# Editing a minibinder against a two-component response regulator

The target was a two-component response regulator from Erythrobacteraceae, possibly a single domain of the protein.

Target sequence: MKRIMVVDDEALVLFDLVMTVEDLGYEVFCDSISVPDALECLGDDCPDAALLDIDVGGTLVWPLARVLKERGCPIAFVSANGAHQELKGEFADAGFIDKPASSDQIGMTLERLLGTAQVEPQAIAARA

Starting binder sequence: MSEELKEEIRELLDKLLRYFAESGSPEHQYYAKRLAAMVANASDAELAKVLRVLRRLAERYLA

All structures and binding outcomes described here were computed, not measured.

## Mutant 1: L to G at position 57

Changing L to G at position 57, in the binder's third helix, left predicted affinity about level with the reference, the best design so far and here the starting binder. L57 had rested against target A11 and L12. Glycine, which has no side chain, only grazed target F15 and M19, and the binder docked differently, perhaps making up for the loss. The edit was not kept.

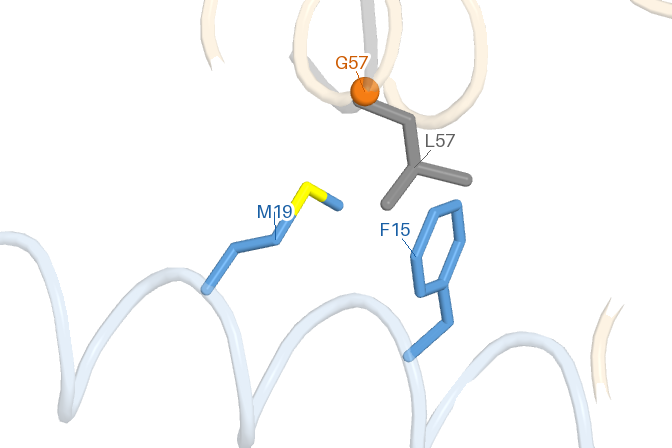
L to G at position 57 near target F15 and M19, with the old binder laid onto the new pose, the old side chain gray, the new residue orange and target residues blue. The close-ups each come from a single predicted structure, whose polar contacts are dashed; the discussion ignores those that don't recur across predictions.

## Mutant 2: Y to D at position 31 and R to A at position 56

With Y to D at position 31 and R to A at position 56, predicted affinity fell, and no reliable complex emerged. In the second helix, Y31 had covered target L12, V13, D16 and P100, while R56 in the third had no consistent partner. Putting a negative charge beside target D16 was the likelier problem, although the edits were not separated.

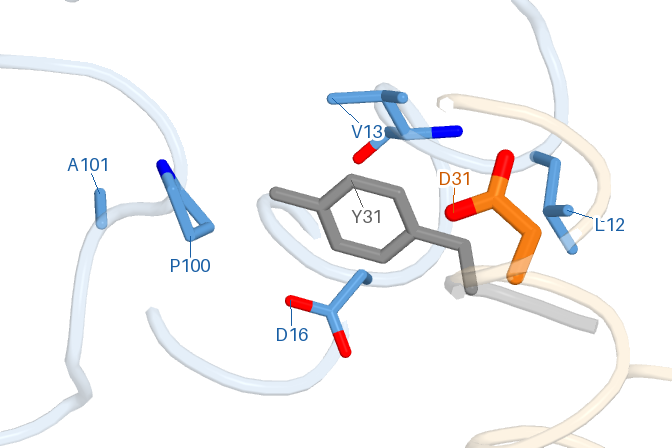
Y to D at position 31, laid onto the earlier pose, with target L12, V13, D16 and P100.

## Mutant 3: Y to W at position 31

Y to W at position 31 gave what was expected to be a weaker binder, with uncertain docking. Tryptophan is aromatic too, but its larger double ring may not have fitted the tyrosine's place among target L12, V13, D16 and P100.

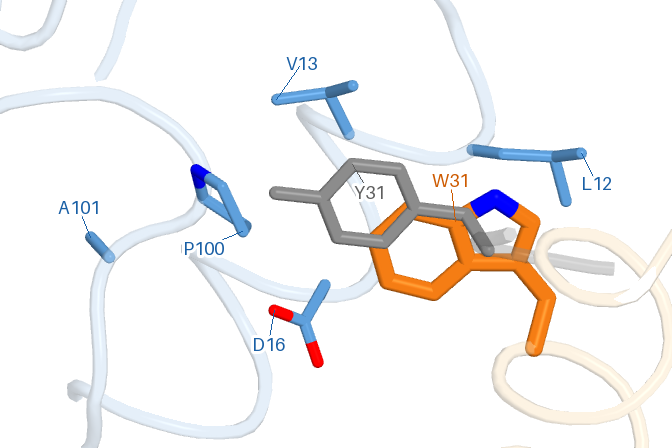
Y to W at position 31, with target L12, V13, D16 and P100.

## Mutant 4: M to H at position 38 and E to Q at position 46

Computed binding went up with M to H at position 38 and E to Q at position 46. In the second helix, M38 had simply leaned on target M19. Histidine kept that contact and added hydrogen bonds to target D16 and D23, suiting a spot where greasy and acidic side chains meet. Elsewhere, binder K49 gained a salt bridge to target E22, and binder R56 settled against target F15.

Position 46, in the third helix, had no lasting contact before or after, though removing a negative charge may have helped near an acidic target. Neither edit could be credited alone, and both went into the new reference.

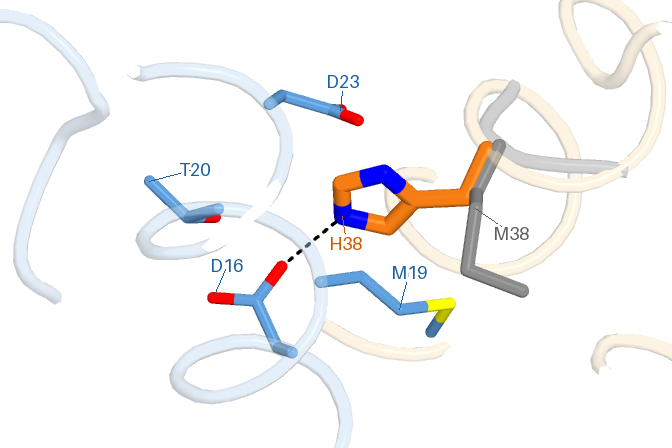
M to H at position 38, with the old binder laid onto the new pose, beside target D16, M19 and D23.

## Mutant 5: Y to N at position 31 and L to A at position 57

Combining Y to N at position 31 with L to A at position 57 lowered predicted affinity. Asparagine still met target L12 and V13 and hydrogen-bonded to D16, but lost the tyrosine's hold on P100 and the A101 backbone. Alanine gave up the leucine's contacts with target A11, L12 and F15.

The binder shifted, bringing its L35, H38 and V50 against target F15 while breaking hydrogen bonds from its R34 to target S103 and its H38 to target D16. The new packing apparently did not cover the losses.

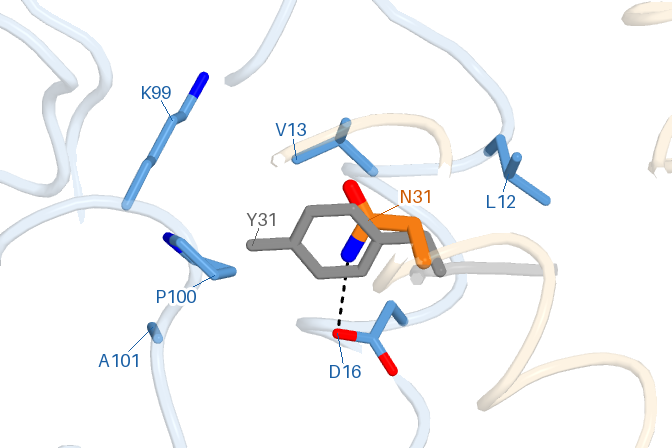
Y to N at position 31, with target L12, V13, D16, P100 and A101.

## Mutant 6: L to G at position 57

On the updated reference, L to G at position 57 made little difference to computed binding. Contacts with target A11, L12 and F15 dwindled to a brush with A11. Binder L35 and H38 moved against F15 as R56 left it, which may have compensated. Binder H28 also lost its hydrogen bond to target E10, and binder E27 came near that like charge. Leucine stayed.

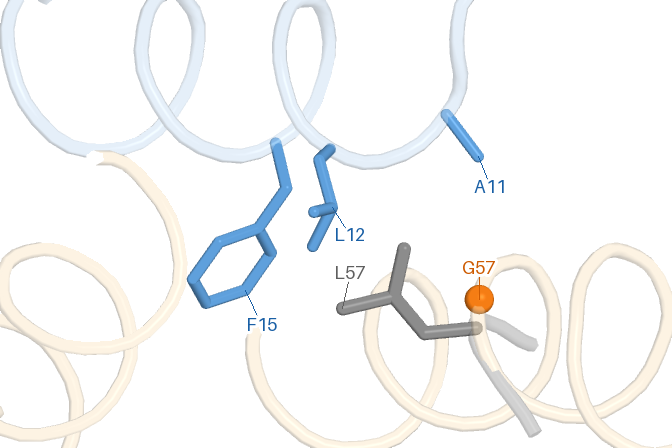
L to G at position 57, with target A11, L12 and F15.

## Mutant 7: Y to F at position 31 and A to L at position 32

Y to F at position 31 with A to L at position 32 was expected to be a much weaker binder, and could not be placed with confidence. Phenylalanine lacks the hydroxyl that probably bonded Y31 to the target's A101 backbone. Leucine added bulk where A32 had only skimmed target L12. Either could have been responsible.

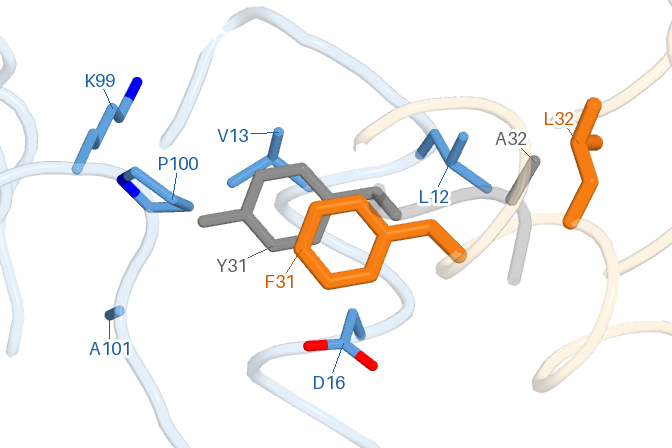
Y to F at position 31 and A to L at position 32, with target L12, V13, D16, P100 and A101.

## Mutant 8: L to F at position 35

Predicted affinity fell with L to F at position 35, in the second helix. The ring kept the leucine's contact with target L12 and reached F15, as did binder H38. However, binder R56, L57 and R60 lost contact with target F15, L12 and A11, respectively. The larger side chain may have propped the third helix away from the target.

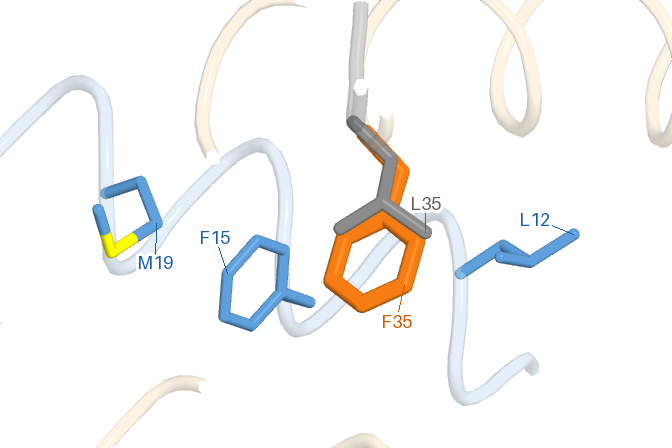
L to F at position 35, with target L12, F15 and M19.

## Mutant 9: R to Y at position 56

After R to Y at position 56, computed binding held steady. Arginine had lain against target F15 and formed a salt bridge with target D31, whereas tyrosine touched target A11 instead. The salt bridge therefore seemed dispensable, and the reference was unchanged.

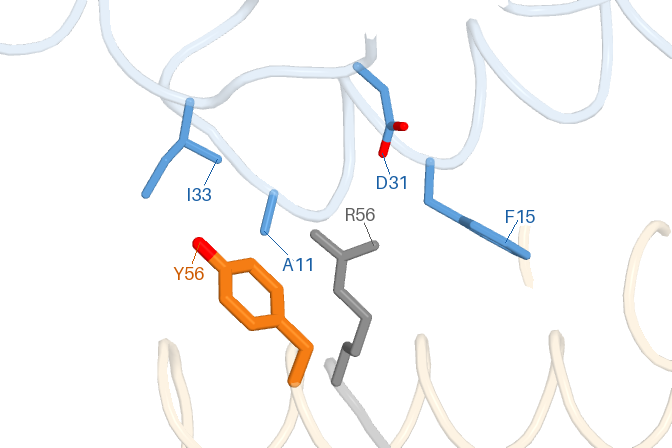
R to Y at position 56, with target A11, F15 and D31.

## Mutant 10: F to A at position 20 and Y to D at position 31

F to A at position 20 together with Y to D at position 31 sent predicted affinity down sharply, leaving no dependable binding arrangement. F20, in the binder's first helix, and Y31 had both contacted target L12. Removing both rings probably uncovered that hydrophobic side chain, though their separate shares were unknown.

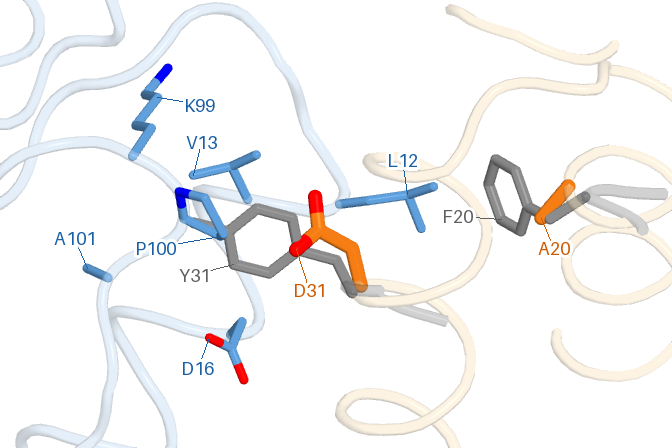
F to A at position 20 and Y to D at position 31, with target L12, V13, D16 and P100.

## Mutant 11: A to L at position 32 and R to T at position 34

Computed binding went far down with A to L at position 32 and R to T at position 34, and the docking became unreliable. From the second helix, R34 had made a salt bridge with target D16 and hydrogen bonds to T20 and S103. Threonine is uncharged and probably too short for that role. Crowding by binder L32 near target L12 was also possible.

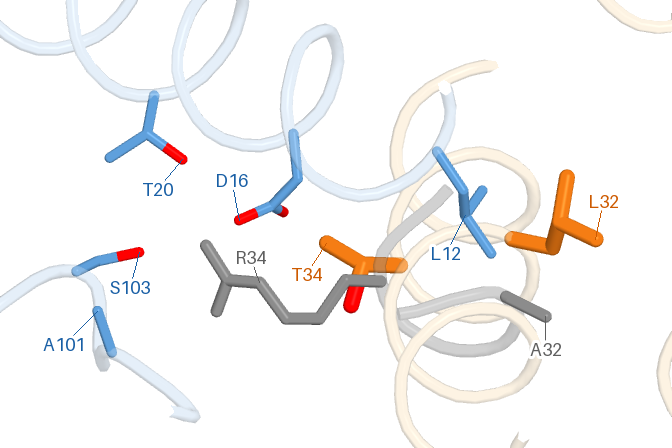
A to L at position 32 and R to T at position 34, laid onto the earlier pose, with target L12, D16, T20 and S103.

## Mutant 12: R to H at position 56

R to H at position 56 was expected to bind about as well as the reference. Histidine preserved the contact with target F15 but not the salt bridge to target D31, again suggesting a tolerant position. Arginine was retained.

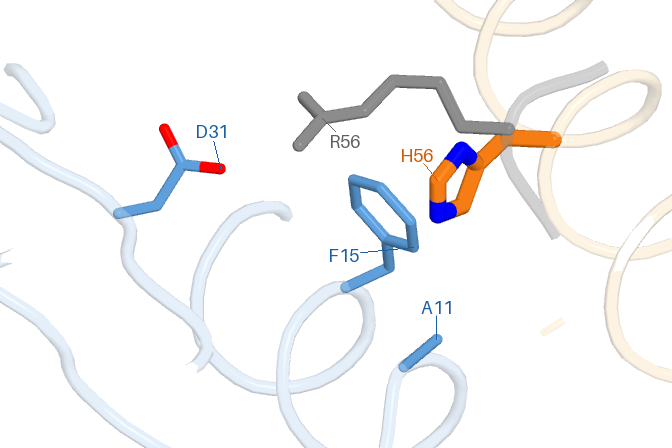
R to H at position 56, with target A11, F15 and D31.

## Mutant 13: Y to R at position 31

Y to R at position 31 caused a large fall in predicted affinity, with no trustworthy model of the complex. Arginine might in principle pair with target D16, but a flexible, charged side chain was probably a poor substitute for a ring lying over target L12, V13 and P100.

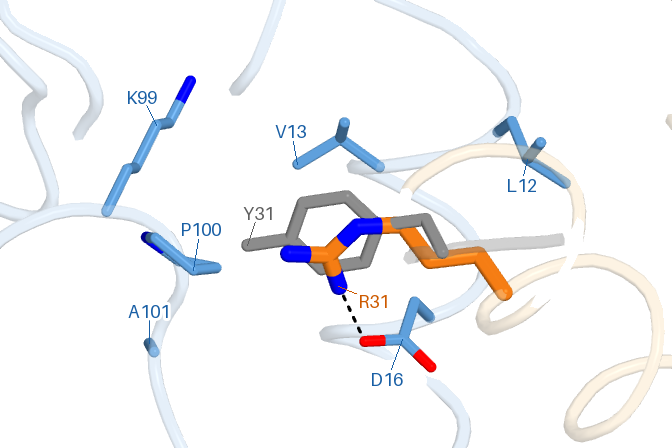
Y to R at position 31, with target L12, V13, D16 and P100.

## Mutant 14: H to Y at position 28

Predicted affinity hardly moved with H to Y at position 28, in the second helix. Tyrosine reproduced the histidine's hydrogen bond to target E10 while dropping its contact with L12, apparently a minor one. The edit was not carried forward.

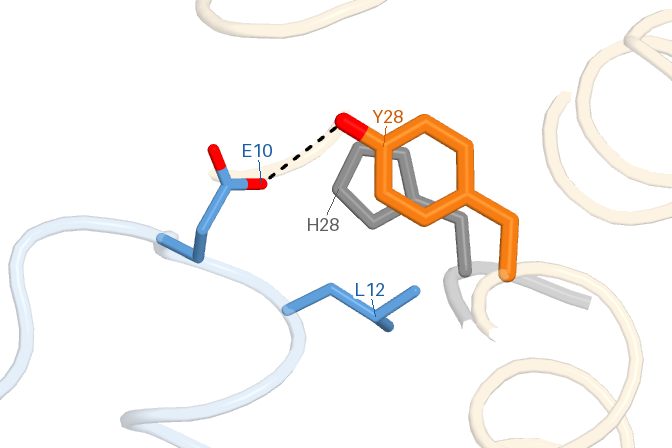
H to Y at position 28, with target E10 and L12.

## Mutant 15: V to L at position 53

With V to L at position 53, in the third helix, predicted affinity rose substantially. Valine had touched target F15, and the longer leucine reached both F15 and V18. Binder L35 and H38 also closed in on F15, and H38 met target T20.

Binder H28 lost its hydrogen bond to target E10, and Y31 lost its contacts with target P100 and A101. Fuller burial of the hydrophobic patch around F15 seemed to outweigh these losses. This mutant became the reference.

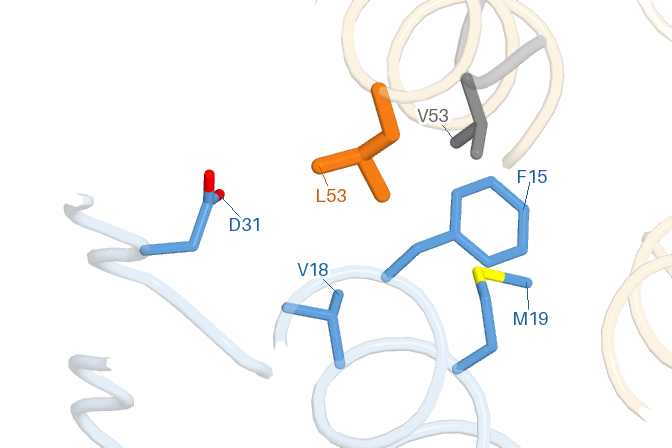
V to L at position 53, with target F15, V18 and M19.

## Mutant 16: K to R at position 49

K to R at position 49, in the third helix, produced a weaker predicted binder. Both side chains lay against target E22 and formed a salt bridge with it, but only lysine hydrogen-bonded to the target's V28 backbone. Its compact amino group may have suited that spot better than arginine's broad, flat tip.

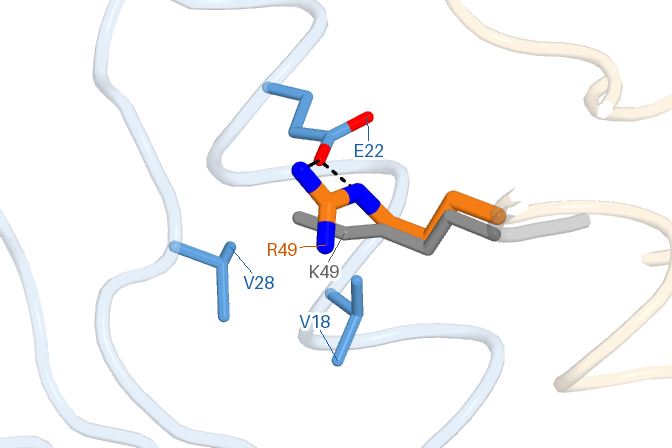
K to R at position 49, with target E22 and V28.

## Mutant 17: R to Q at position 60

R to Q at position 60, near the end of the third helix, raised computed binding. In the reference, R60 had no persistent partner. Glutamine hydrogen-bonded to the backbone of target D9 and A11 and nestled against E10 and A11, so a shorter, neutral amide appeared to fit this loop and helix start better.

Binder H38 gained packing with target D16 but lost its bond to D23, and binder V50 reached target F15. The edit joined the reference.

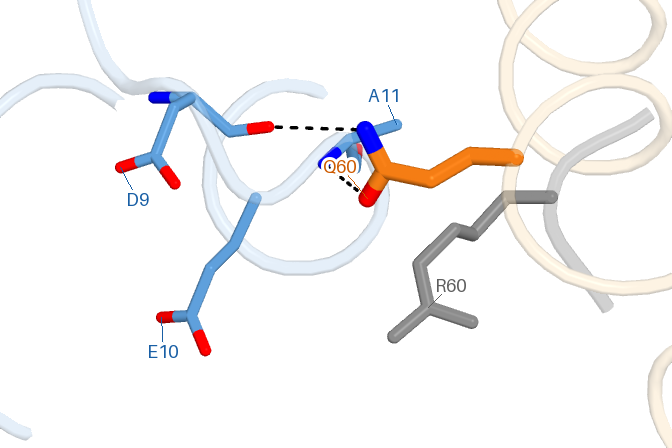
R to Q at position 60, with target D9, E10 and A11.

## Mutant 18: Y to N at position 31

Made alone, Y to N at position 31 reduced predicted affinity. In this reference the tyrosine spanned target L12, V13, D16 and P100, while asparagine reached only L12. The small polar side chain probably left too much of that surface uncovered.

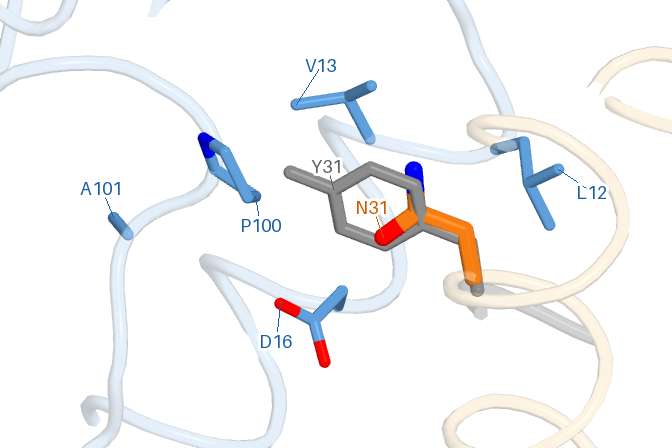
Y to N at position 31, with target L12, V13, D16 and P100.

## Mutant 19: Q to A at position 29 and K to R at position 49

Computed binding went down with Q to A at position 29 and K to R at position 49. Position 29, in the second helix, had no regular target contact in either form. Arginine again kept the salt bridge to target E22 and missed the V28 backbone, and binder H38 lost its packing with target D16. Since the arginine had been unfavorable alone, it was the likelier cause.

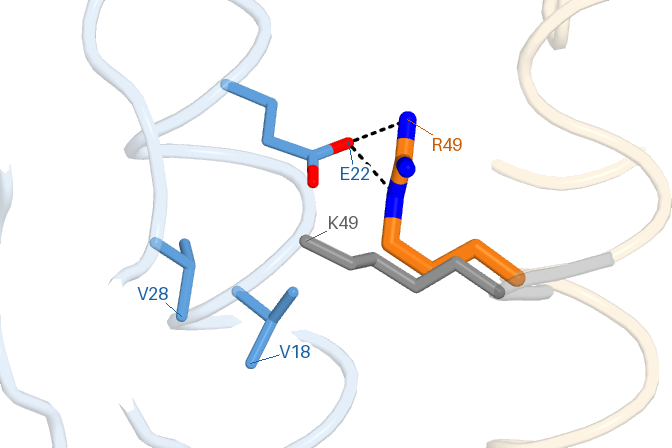
K to R at position 49, with target V18, E22 and V28.

## The final design and what the target favored

The best design was mutant 17, which carried M to H at position 38, E to Q at position 46, V to L at position 53 and R to Q at position 60. It had a confidently modelled interface and was expected to be a much stronger binder than the starting design.

Final binder sequence: MSEELKEEIRELLDKLLRYFAESGSPEHQYYAKRLAAHVANASDAQLAKVLRLLRRLAEQYLA

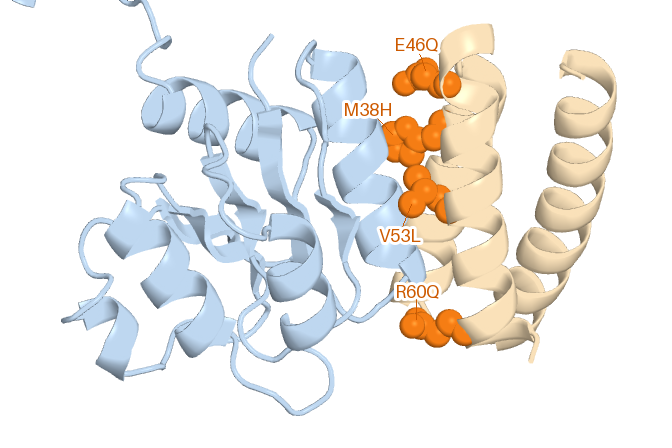
The final complex, with the target pale blue, the binder pale orange and side chains that differ from the start as orange spheres.

The predictions favored close hydrophobic cover of the target helix bearing L12, F15 and V18. Binder F20, Y31 and Y61 covered L12, while L35, V50, L53, L54 and L57 gathered around F15. Fit seemed to matter more than bulk: leucine beat valine at position 53, but phenylalanine lost to leucine at 35. Tyrosine was preferred at 31, where W, R and N each lowered predicted affinity alone.

Around that patch, the predictions favored well-placed polar groups: binder R34 and H38 at target D16, K49 and Q46 at target E22, and Q60 at the backbone of target D9 and A11. The individual contributions of R34, H38 and Q46 were not isolated. Binder positions 28, 56 and 57 tolerated the single edits tried, with no predicted gain.

The models argued against replacing binder Y31, enlarging L35 or exchanging K49 for arginine. Leucine at 32 and the loss of F20 or R34 also looked risky, although these were tested only alongside other edits.